An antibody against a bacterial DUF4258 domain protein

A tryptophan on a helix is the landmark of this site, with an asparagine beside it and acidic residues scattered around. It belongs to our target, a bacterial DUF4258 domain-containing protein.

Here is the target: MSRPDRMISSEEIEAVIWNGEVIEDYPEDRRGNSCLIWGVGEGNRVLHVVCAPKVDYLAIITAYLPDPEAWSEDFKRRKP

And here is the starting antibody Fv: VH: QVQLQESGPGLVKPSETLSLTCTVSGFPVNRLSNHWVRQAPGKGLEWLGVIQVGGMTPYNTPFTSRLTISVDTSKNQFSLKLSSVTAADTAVYYCARNGDAALAHWGQGTLVTVSS VL: EIVLTQSPDFQSVTPKEKVTITCRASQSVTTYFHWYQQKPDQSPKLLIKHATTLVSGIPSRFSGSGSGTDFTLTINSLEAEDAATYYCQQTRRLPRTFGQGTKLEIK

A model of the two together, with the target as the first chain:
């Protein structure tokens, strides 16, 4: 993250995971099965969080603000 | 369209286990977090707990020793068990689905009465 | 635990008047804050998510404002069907908590 207003804190990521929606599955990920979670973060911004469920915890792989050129207006579906 | 419907016995004896099931239609139960909320007669809303995406189940502090929330993906259901009930557990029990950070979809609610 | 305190507990209001309901959090919830309406004998219905975002299908006379610890629900030009109990909720931290509710009645 190159600017303070684009930082994604661990607390914001947790809130997205707890409040969000799984929009894609990645069963062939090298780190095991993972999924993409969509959620609304601070300042009503949309976040995407990739995570993998493990036996007794949820591993966070990455989190980012989705690219509006790659995603639908609600950021839940990929553009062709 | 997403629908949630609670089911289970409406009368439970003290010291027994209250058991409810929420049937989800129109959306896979394991793609969003699913919550139980209750409301004692004439009182406010009380959050009980959640089963999250990934399977973790945080509970509200007073219920950590008595509450179990589980999911059955083959039936598209999630369930609540509350052990050692007393009259204080008499309430309308709602299942609710998280959507867009808030509880966007609610069941109709089911009254459970704890009485001898 | 984050305690949410609503004000007032009860308000009797005249149709077409502006109504404000406040909710104060015991610590900052940023904008992880939502408003619900519950009419008698019905399930709660989400009105406003993330402090200010009006839910699709909710009349535009409802609006929300605030961030951090102080939040307001406003009903511009109250209608008879708005008689209900209104709850605030925070989703910033576990456990998720609701305010105690504000009951609106029509005079």

Every structure and binding outcome here is predicted, and none is measured. Numbering runs sequentially along each chain. Antibody residues are labelled heavy-chain or light-chain, and unlabelled ones, like that tryptophan, Trp18, are the target's. Each candidate is built on the running best and compared with it.

We begin with light-chain arginine 92 to proline and leucine 94 to valine. The arginine forms salt bridges with Glu11 and Glu42, and the leucine rests on Trp18. This candidate is predicted to bind more weakly, so we keep the start. It has no reliable pose. Losing the salt bridges is a plausible cause, though either mutation could be responsible.

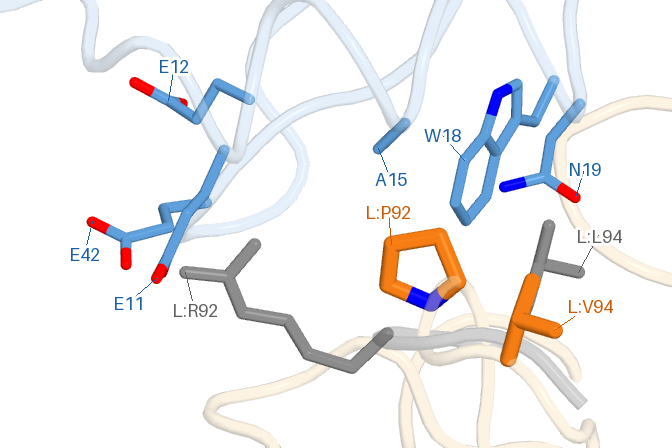
Light-chain arginine 92 to proline and leucine 94 to valine near Glu11, Trp18 and Glu42, with old side chains gray, new ones orange and target residues blue. Dashes in these pictures mark polar contacts in a single prediction; the text follows the consensus of the predictions, so the two can differ.

Next come heavy-chain leucine 32 to asparagine and valine 53 to isoleucine. The leucine touches Glu21, the valine Val22. The pair is predicted to strengthen binding and becomes the running best. The asparagine stays against Glu21, the isoleucine adds Glu21 and Ile37, and heavy-chain Asn98 gains a hydrogen bond to the Gly20 backbone. A polar neighbour may suit the glutamate, but neither mutation is tested alone here.

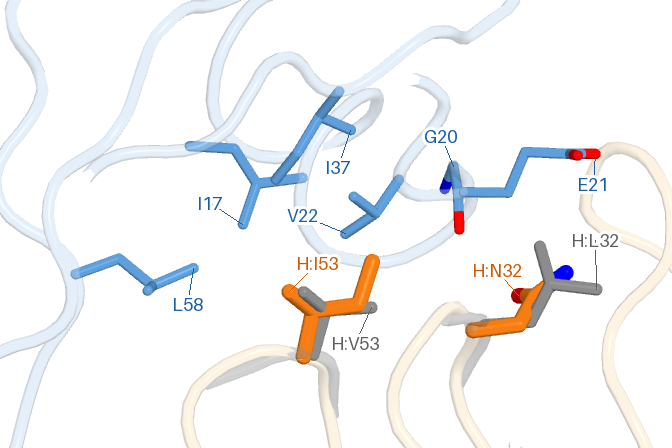
Heavy-chain leucine 32 to asparagine and valine 53 to isoleucine, with Glu21, Val22 and Ile37.

Light-chain arginine 93 to glutamine replaces another salt bridge partner of Glu11. Predicted binding is about the same, and the arginine stays. The glutamine makes no lasting target contact, so this bridge appears dispensable.

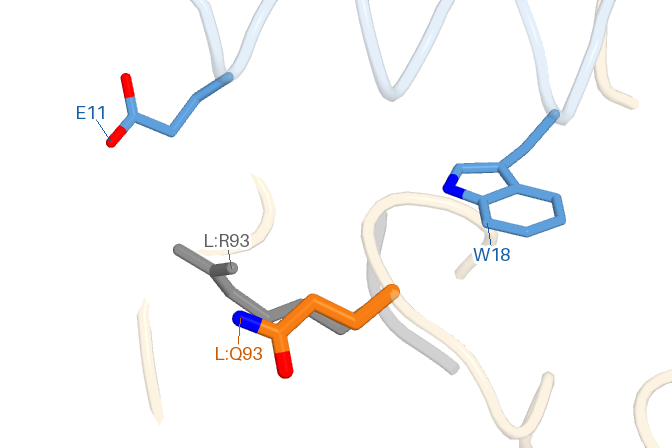
Light-chain arginine 93 to glutamine, with Glu11 and Trp18.

Now take heavy-chain asparagine 98 to leucine and aspartate 100 to tryptophan. The asparagine hydrogen-bonds to the backbone of Asn19 and Gly20, while the aspartate lies against Trp38. Together the mutations are predicted to weaken binding, and we drop them. The pose is uncertain, but leucine's side chain cannot make those bonds, and tryptophan's bulk may fit poorly.

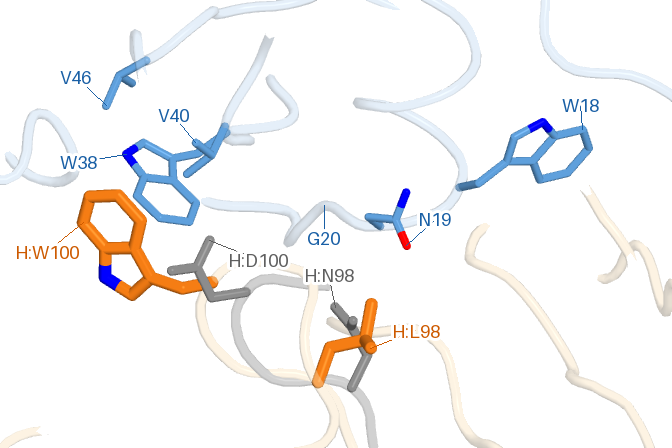
Heavy-chain asparagine 98 to leucine and aspartate 100 to tryptophan, with Asn19, Gly20 and Trp38.

Heavy-chain asparagine 32 to tyrosine and aspartate 100 to isoleucine change the residues touching Glu21 and Trp38, respectively. This candidate is predicted to bind far more weakly and is set aside. With no dependable pose, we can only suspect the added bulk, the lost charge, or both.

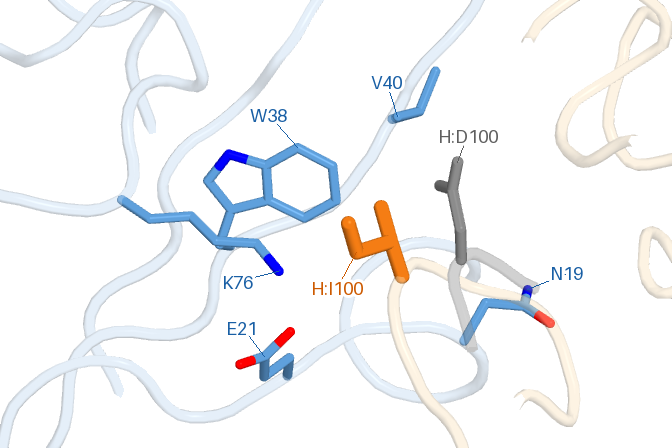
Heavy-chain aspartate 100 to isoleucine, with Glu21, Trp38 and Lys76.

What about light-chain leucine 94 to isoleucine and arginine 96 to tyrosine? The leucine contacts Trp18, and the arginine hydrogen-bonds to Asn19. Predicted binding hardly moves, and neither is kept. Despite some shifts in heavy-chain contacts, each replacement does its predecessor's job, which probably explains the tie.

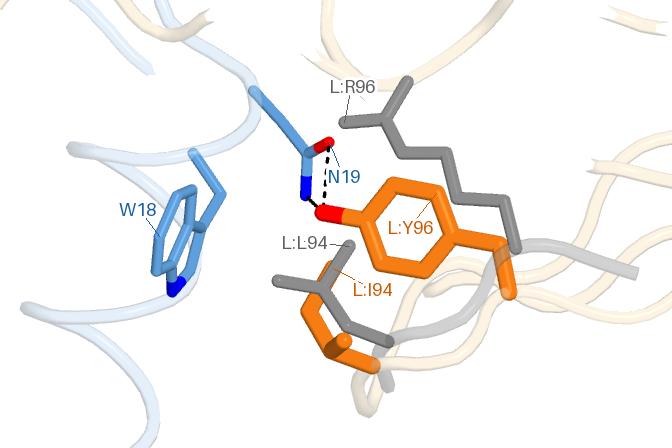
Light-chain leucine 94 to isoleucine and arginine 96 to tyrosine, with Trp18 and Asn19.

Heavy-chain serine 33 to aspartate alters a residue that only grazes Trp18. It is predicted to weaken binding greatly, so the serine remains. No trustworthy pose emerges. Perhaps a negative charge is costly to bury beside the target's backbone carbonyls.

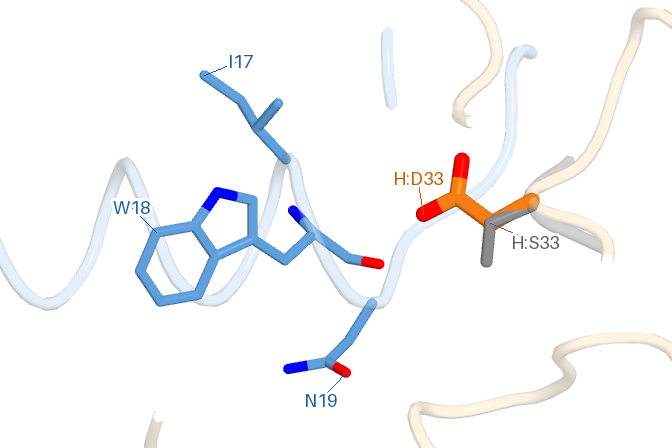
Heavy-chain serine 33 to aspartate, laid onto the earlier design's pose, with Ile17, Trp18 and Asn19.

Now consider heavy-chain aspartate 100 to leucine by itself, at the Trp38 contact. The candidate is predicted to bind much more weakly and is discarded. It cannot be placed with confidence, but here the loss belongs to one position. Leucine is roughly aspartate's size, so the charge probably matters, perhaps because Lys76 lies nearby.

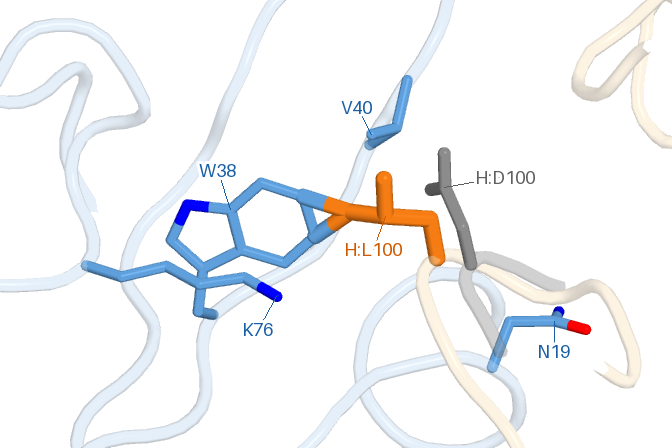
Heavy-chain aspartate 100 to leucine, with Trp38, Val40 and Lys76.

Heavy-chain serine 33 to methionine revisits that faint contact with Trp18. Binding is predicted to stay about level, and we keep serine. Methionine reaches Ile17, Trp18 and Gly20, while heavy-chain Asn98 loses its bond to Gly20, so gains and losses may cancel. Since a larger residue fits, aspartate's trouble here looks like a matter of charge.

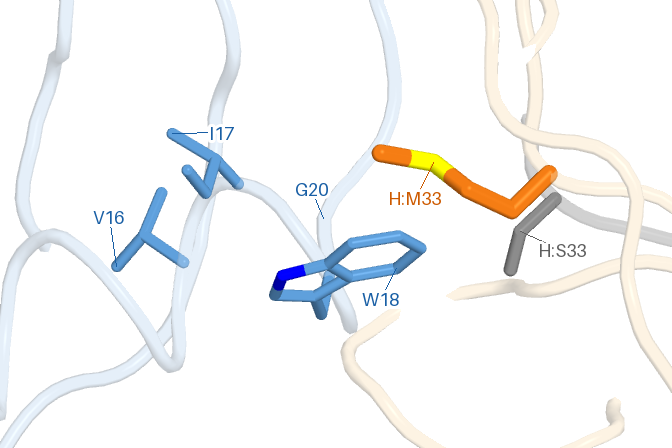
Heavy-chain serine 33 to methionine, with Ile17, Trp18 and Gly20.

We turn to heavy-chain arginine 31 to lysine. The arginine lies against Val22, hydrogen-bonds to its backbone and forms a salt bridge with Asp25. The prediction is essentially unchanged, so arginine stays. Lysine preserves the packing, the backbone-to-backbone bond and the salt bridge, which seems sufficient.

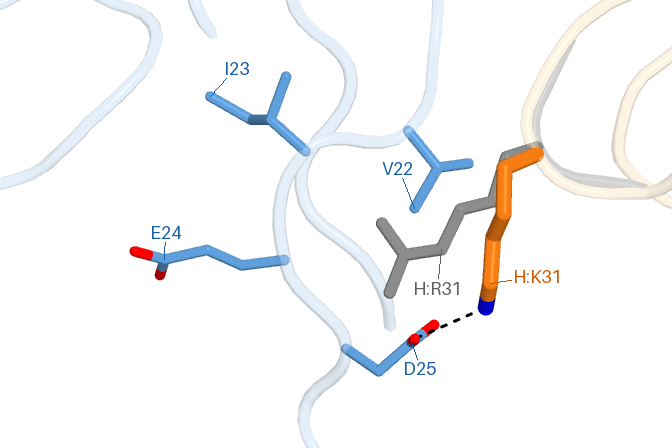
Heavy-chain arginine 31 to lysine, with Val22 and Asp25.

Light-chain arginine 96 to glutamine changes a hydrogen-bond partner of Asn19. This candidate is predicted to bind about as tightly and is not adopted. Glutamine makes the bond too, suggesting that positive charge is unnecessary here.

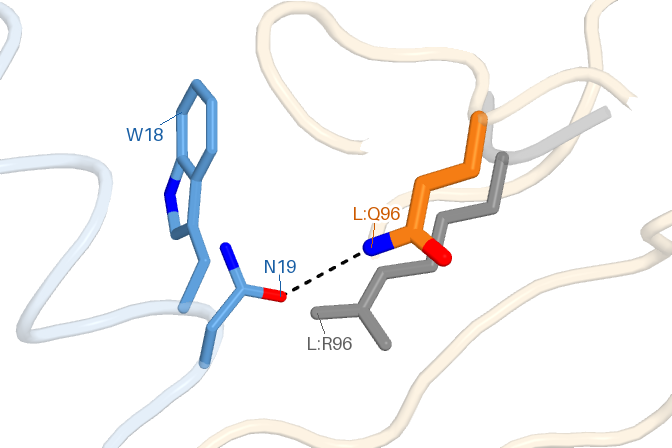
Light-chain arginine 96 to glutamine, with Trp18 and Asn19.

Heavy-chain glycine 54 to phenylalanine puts a ring where the antibody just brushes Leu58. It is predicted to strengthen binding, giving a new running best. The ring settles against Cys35, Ile37, Cys51, Pro53 and Leu58. Covering this hydrophobic patch likely outweighs the hydrogen bonds lost at Asn19 and Gly20.

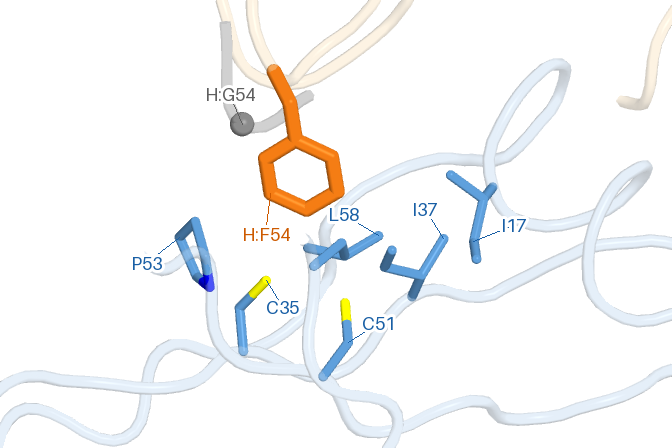
Heavy-chain glycine 54 to phenylalanine, with Cys35, Ile37, Cys51, Pro53 and Leu58.

Heavy-chain proline 58 to alanine trims a residue lying against Trp18. The candidate is predicted to bind more tightly, and we carry it forward. Alanine keeps the contact, heavy-chain Val50 joins it, and heavy-chain Ser33 hydrogen-bonds to the Trp18 backbone. Removing the rigid proline may let these neighbours close around the tryptophan.

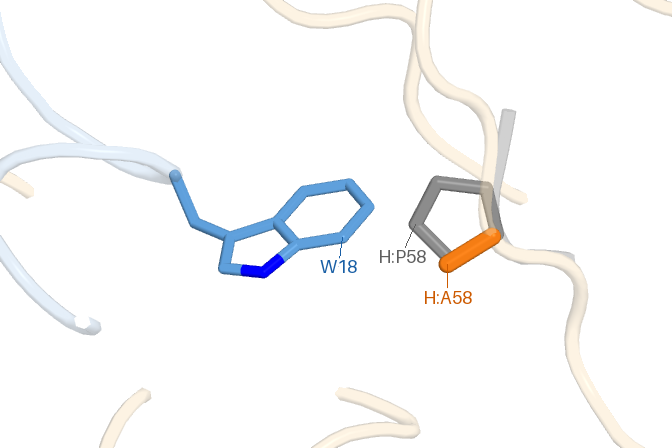
Heavy-chain proline 58 to alanine, with Trp18.

Next are heavy-chain glutamine 52 to methionine and alanine 101 to tryptophan. The glutamine touches Trp18, the alanine Asn19. The pair is predicted to weaken binding sharply and is dropped. Yet methionine meets Ile17 and Trp18, and the new tryptophan meets Ala15, Asn19 and Val40. Meanwhile, light-chain contacts with Glu42, Gly43 and Asn44 are lost. The bulky ring may displace the light chain, though we cannot clear the methionine of blame.

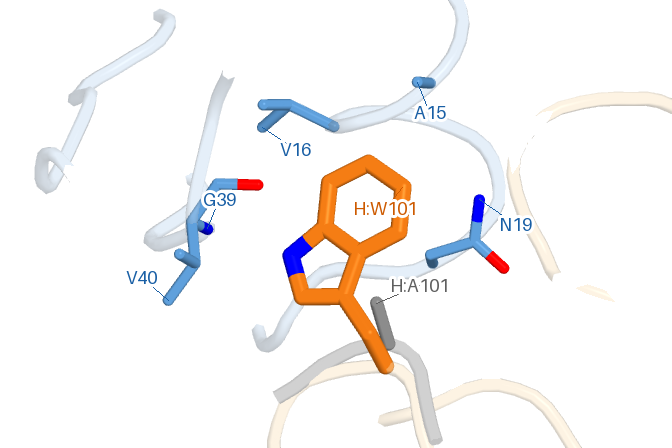
Heavy-chain alanine 101 to tryptophan, with Ala15, Asn19 and Val40.

Heavy-chain isoleucine 53 to valine shortens a side chain touching Val22 and Ile37. Predicted binding holds steady, and isoleucine stays in the running best. Valine retains only Val22, so the reach to Ile37 seems to add little in this setting.

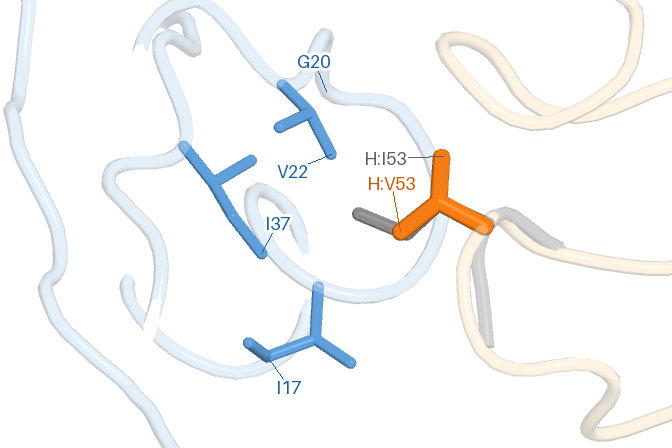
Heavy-chain isoleucine 53 to valine, with Val22 and Ile37.

Now we pair heavy-chain alanine 58 to serine with light-chain histidine 50 to arginine. The alanine contacts Trp18, and the histidine Val40 and Asn44. This candidate is predicted to bind more weakly, and we leave it behind. Both replacements keep those partners, with arginine hydrogen-bonding to Asn44. Other contacts come and go without clearly explaining the loss.

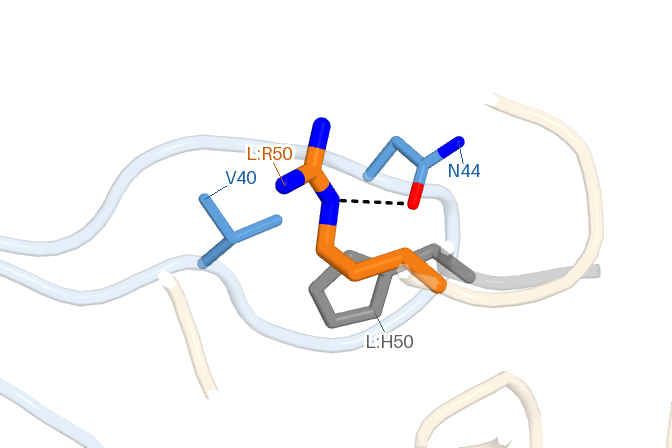
Light-chain histidine 50 to arginine, with Val40 and Asn44.

Another candidate combines heavy-chain glutamine 52 to asparagine, heavy-chain isoleucine 53 to valine and light-chain arginine 96 to glutamate. The glutamine touches Trp18, the isoleucine Val22 and Ile37, and the arginine Asn19. The combination is predicted to bind more tightly and becomes the running best. The new asparagine adds a hydrogen bond to the Ile17 backbone, and valine keeps Val22. The glutamate bonds to Asn19, now joined by heavy-chain Ser33 and His35. That fuller polar network may explain the gain, but the credit goes to the set.

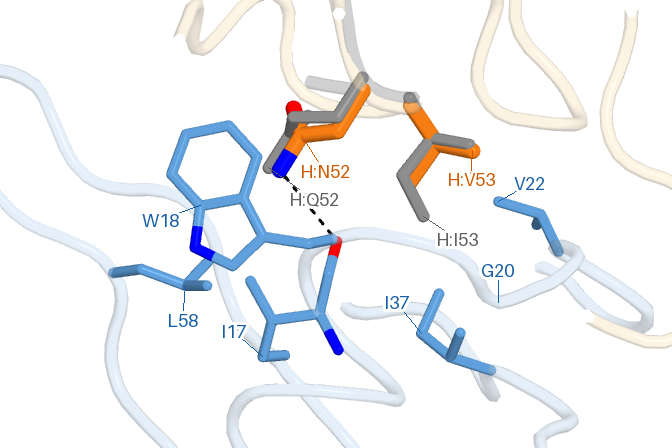
Heavy-chain glutamine 52 to asparagine and isoleucine 53 to valine, with Ile17, Trp18 and Val22.

Then come heavy-chain arginine 31 to asparagine, light-chain threonine 52 to histidine and light-chain threonine 53 to serine. The arginine engages Val22 and Asp25, and both threonines hydrogen-bond to Asn44. Little change in binding is predicted, so none is kept. The new asparagine retains only the backbone-to-backbone bond with Val22, histidine merely skims Asn44, and serine still bonds to it. The lost contacts, including the Asp25 salt bridge, appear to contribute little.

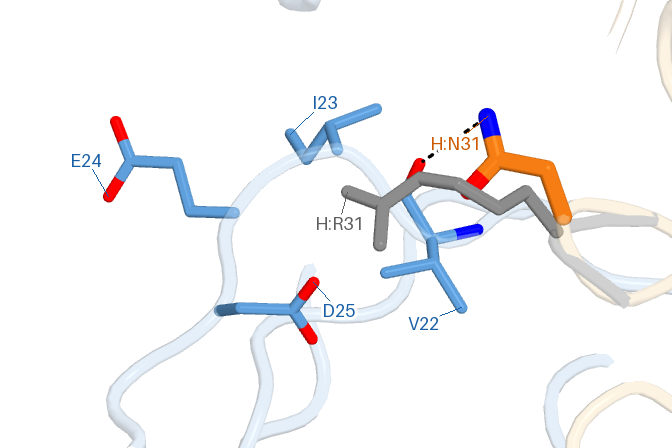
Heavy-chain arginine 31 to asparagine, with Val22 and Asp25.

The best design overall differs from the start by heavy-chain Asn32, Asn52, Phe54 and Ala58, and light-chain Glu96. It is predicted to bind far more tightly than the start, with a confidently modelled interface.

Here is its sequence: VH: QVQLQESGPGLVKPSETLSLTCTVSGFPVNRNSNHWVRQAPGKGLEWLGVINVFGMTAYNTPFTSRLTISVDTSKNQFSLKLSSVTAADTAVYYCARNGDAALAHWGQGTLVTVSS VL: EIVLTQSPDFQSVTPKEKVTITCRASQSVTTYFHWYQQKPDQSPKLLIKHATTLVSGIPSRFSGSGSGTDFTLTINSLEAEDAATYYCQQTRRLPETFGQGTKLEIK

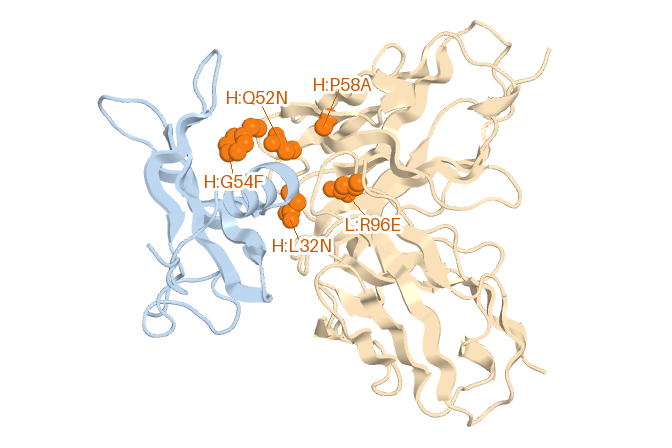
The whole final complex, with the target pale blue, the antibody pale orange and side chains that differ from the start as orange spheres.

So what does this target want? The predictions favor a large hydrophobic side chain, here phenylalanine, at heavy-chain 54, covering the patch around Ile37 and Leu58. Around Trp18 they favor a small alanine at heavy-chain 58, among nonpolar neighbours such as heavy-chain Val50 and Met56 and light-chain Leu94. For Asn19 and the adjoining backbone, the favored design supplies hydrogen-bonding groups at heavy-chain 33, 35 and 52 and light-chain 96.

The predictions also favor keeping heavy-chain Asp100, which rests on Trp38 and pairs with Lys76 in the final model. Heavy-chain 31 and 53 and light-chain 93 look more forgiving. The clearest things to avoid are aspartate at heavy-chain 33 and a hydrophobic residue at heavy-chain 100. Tryptophan at heavy-chain 101 and proline at light-chain 92 are suspect too, though each is seen only alongside another mutation.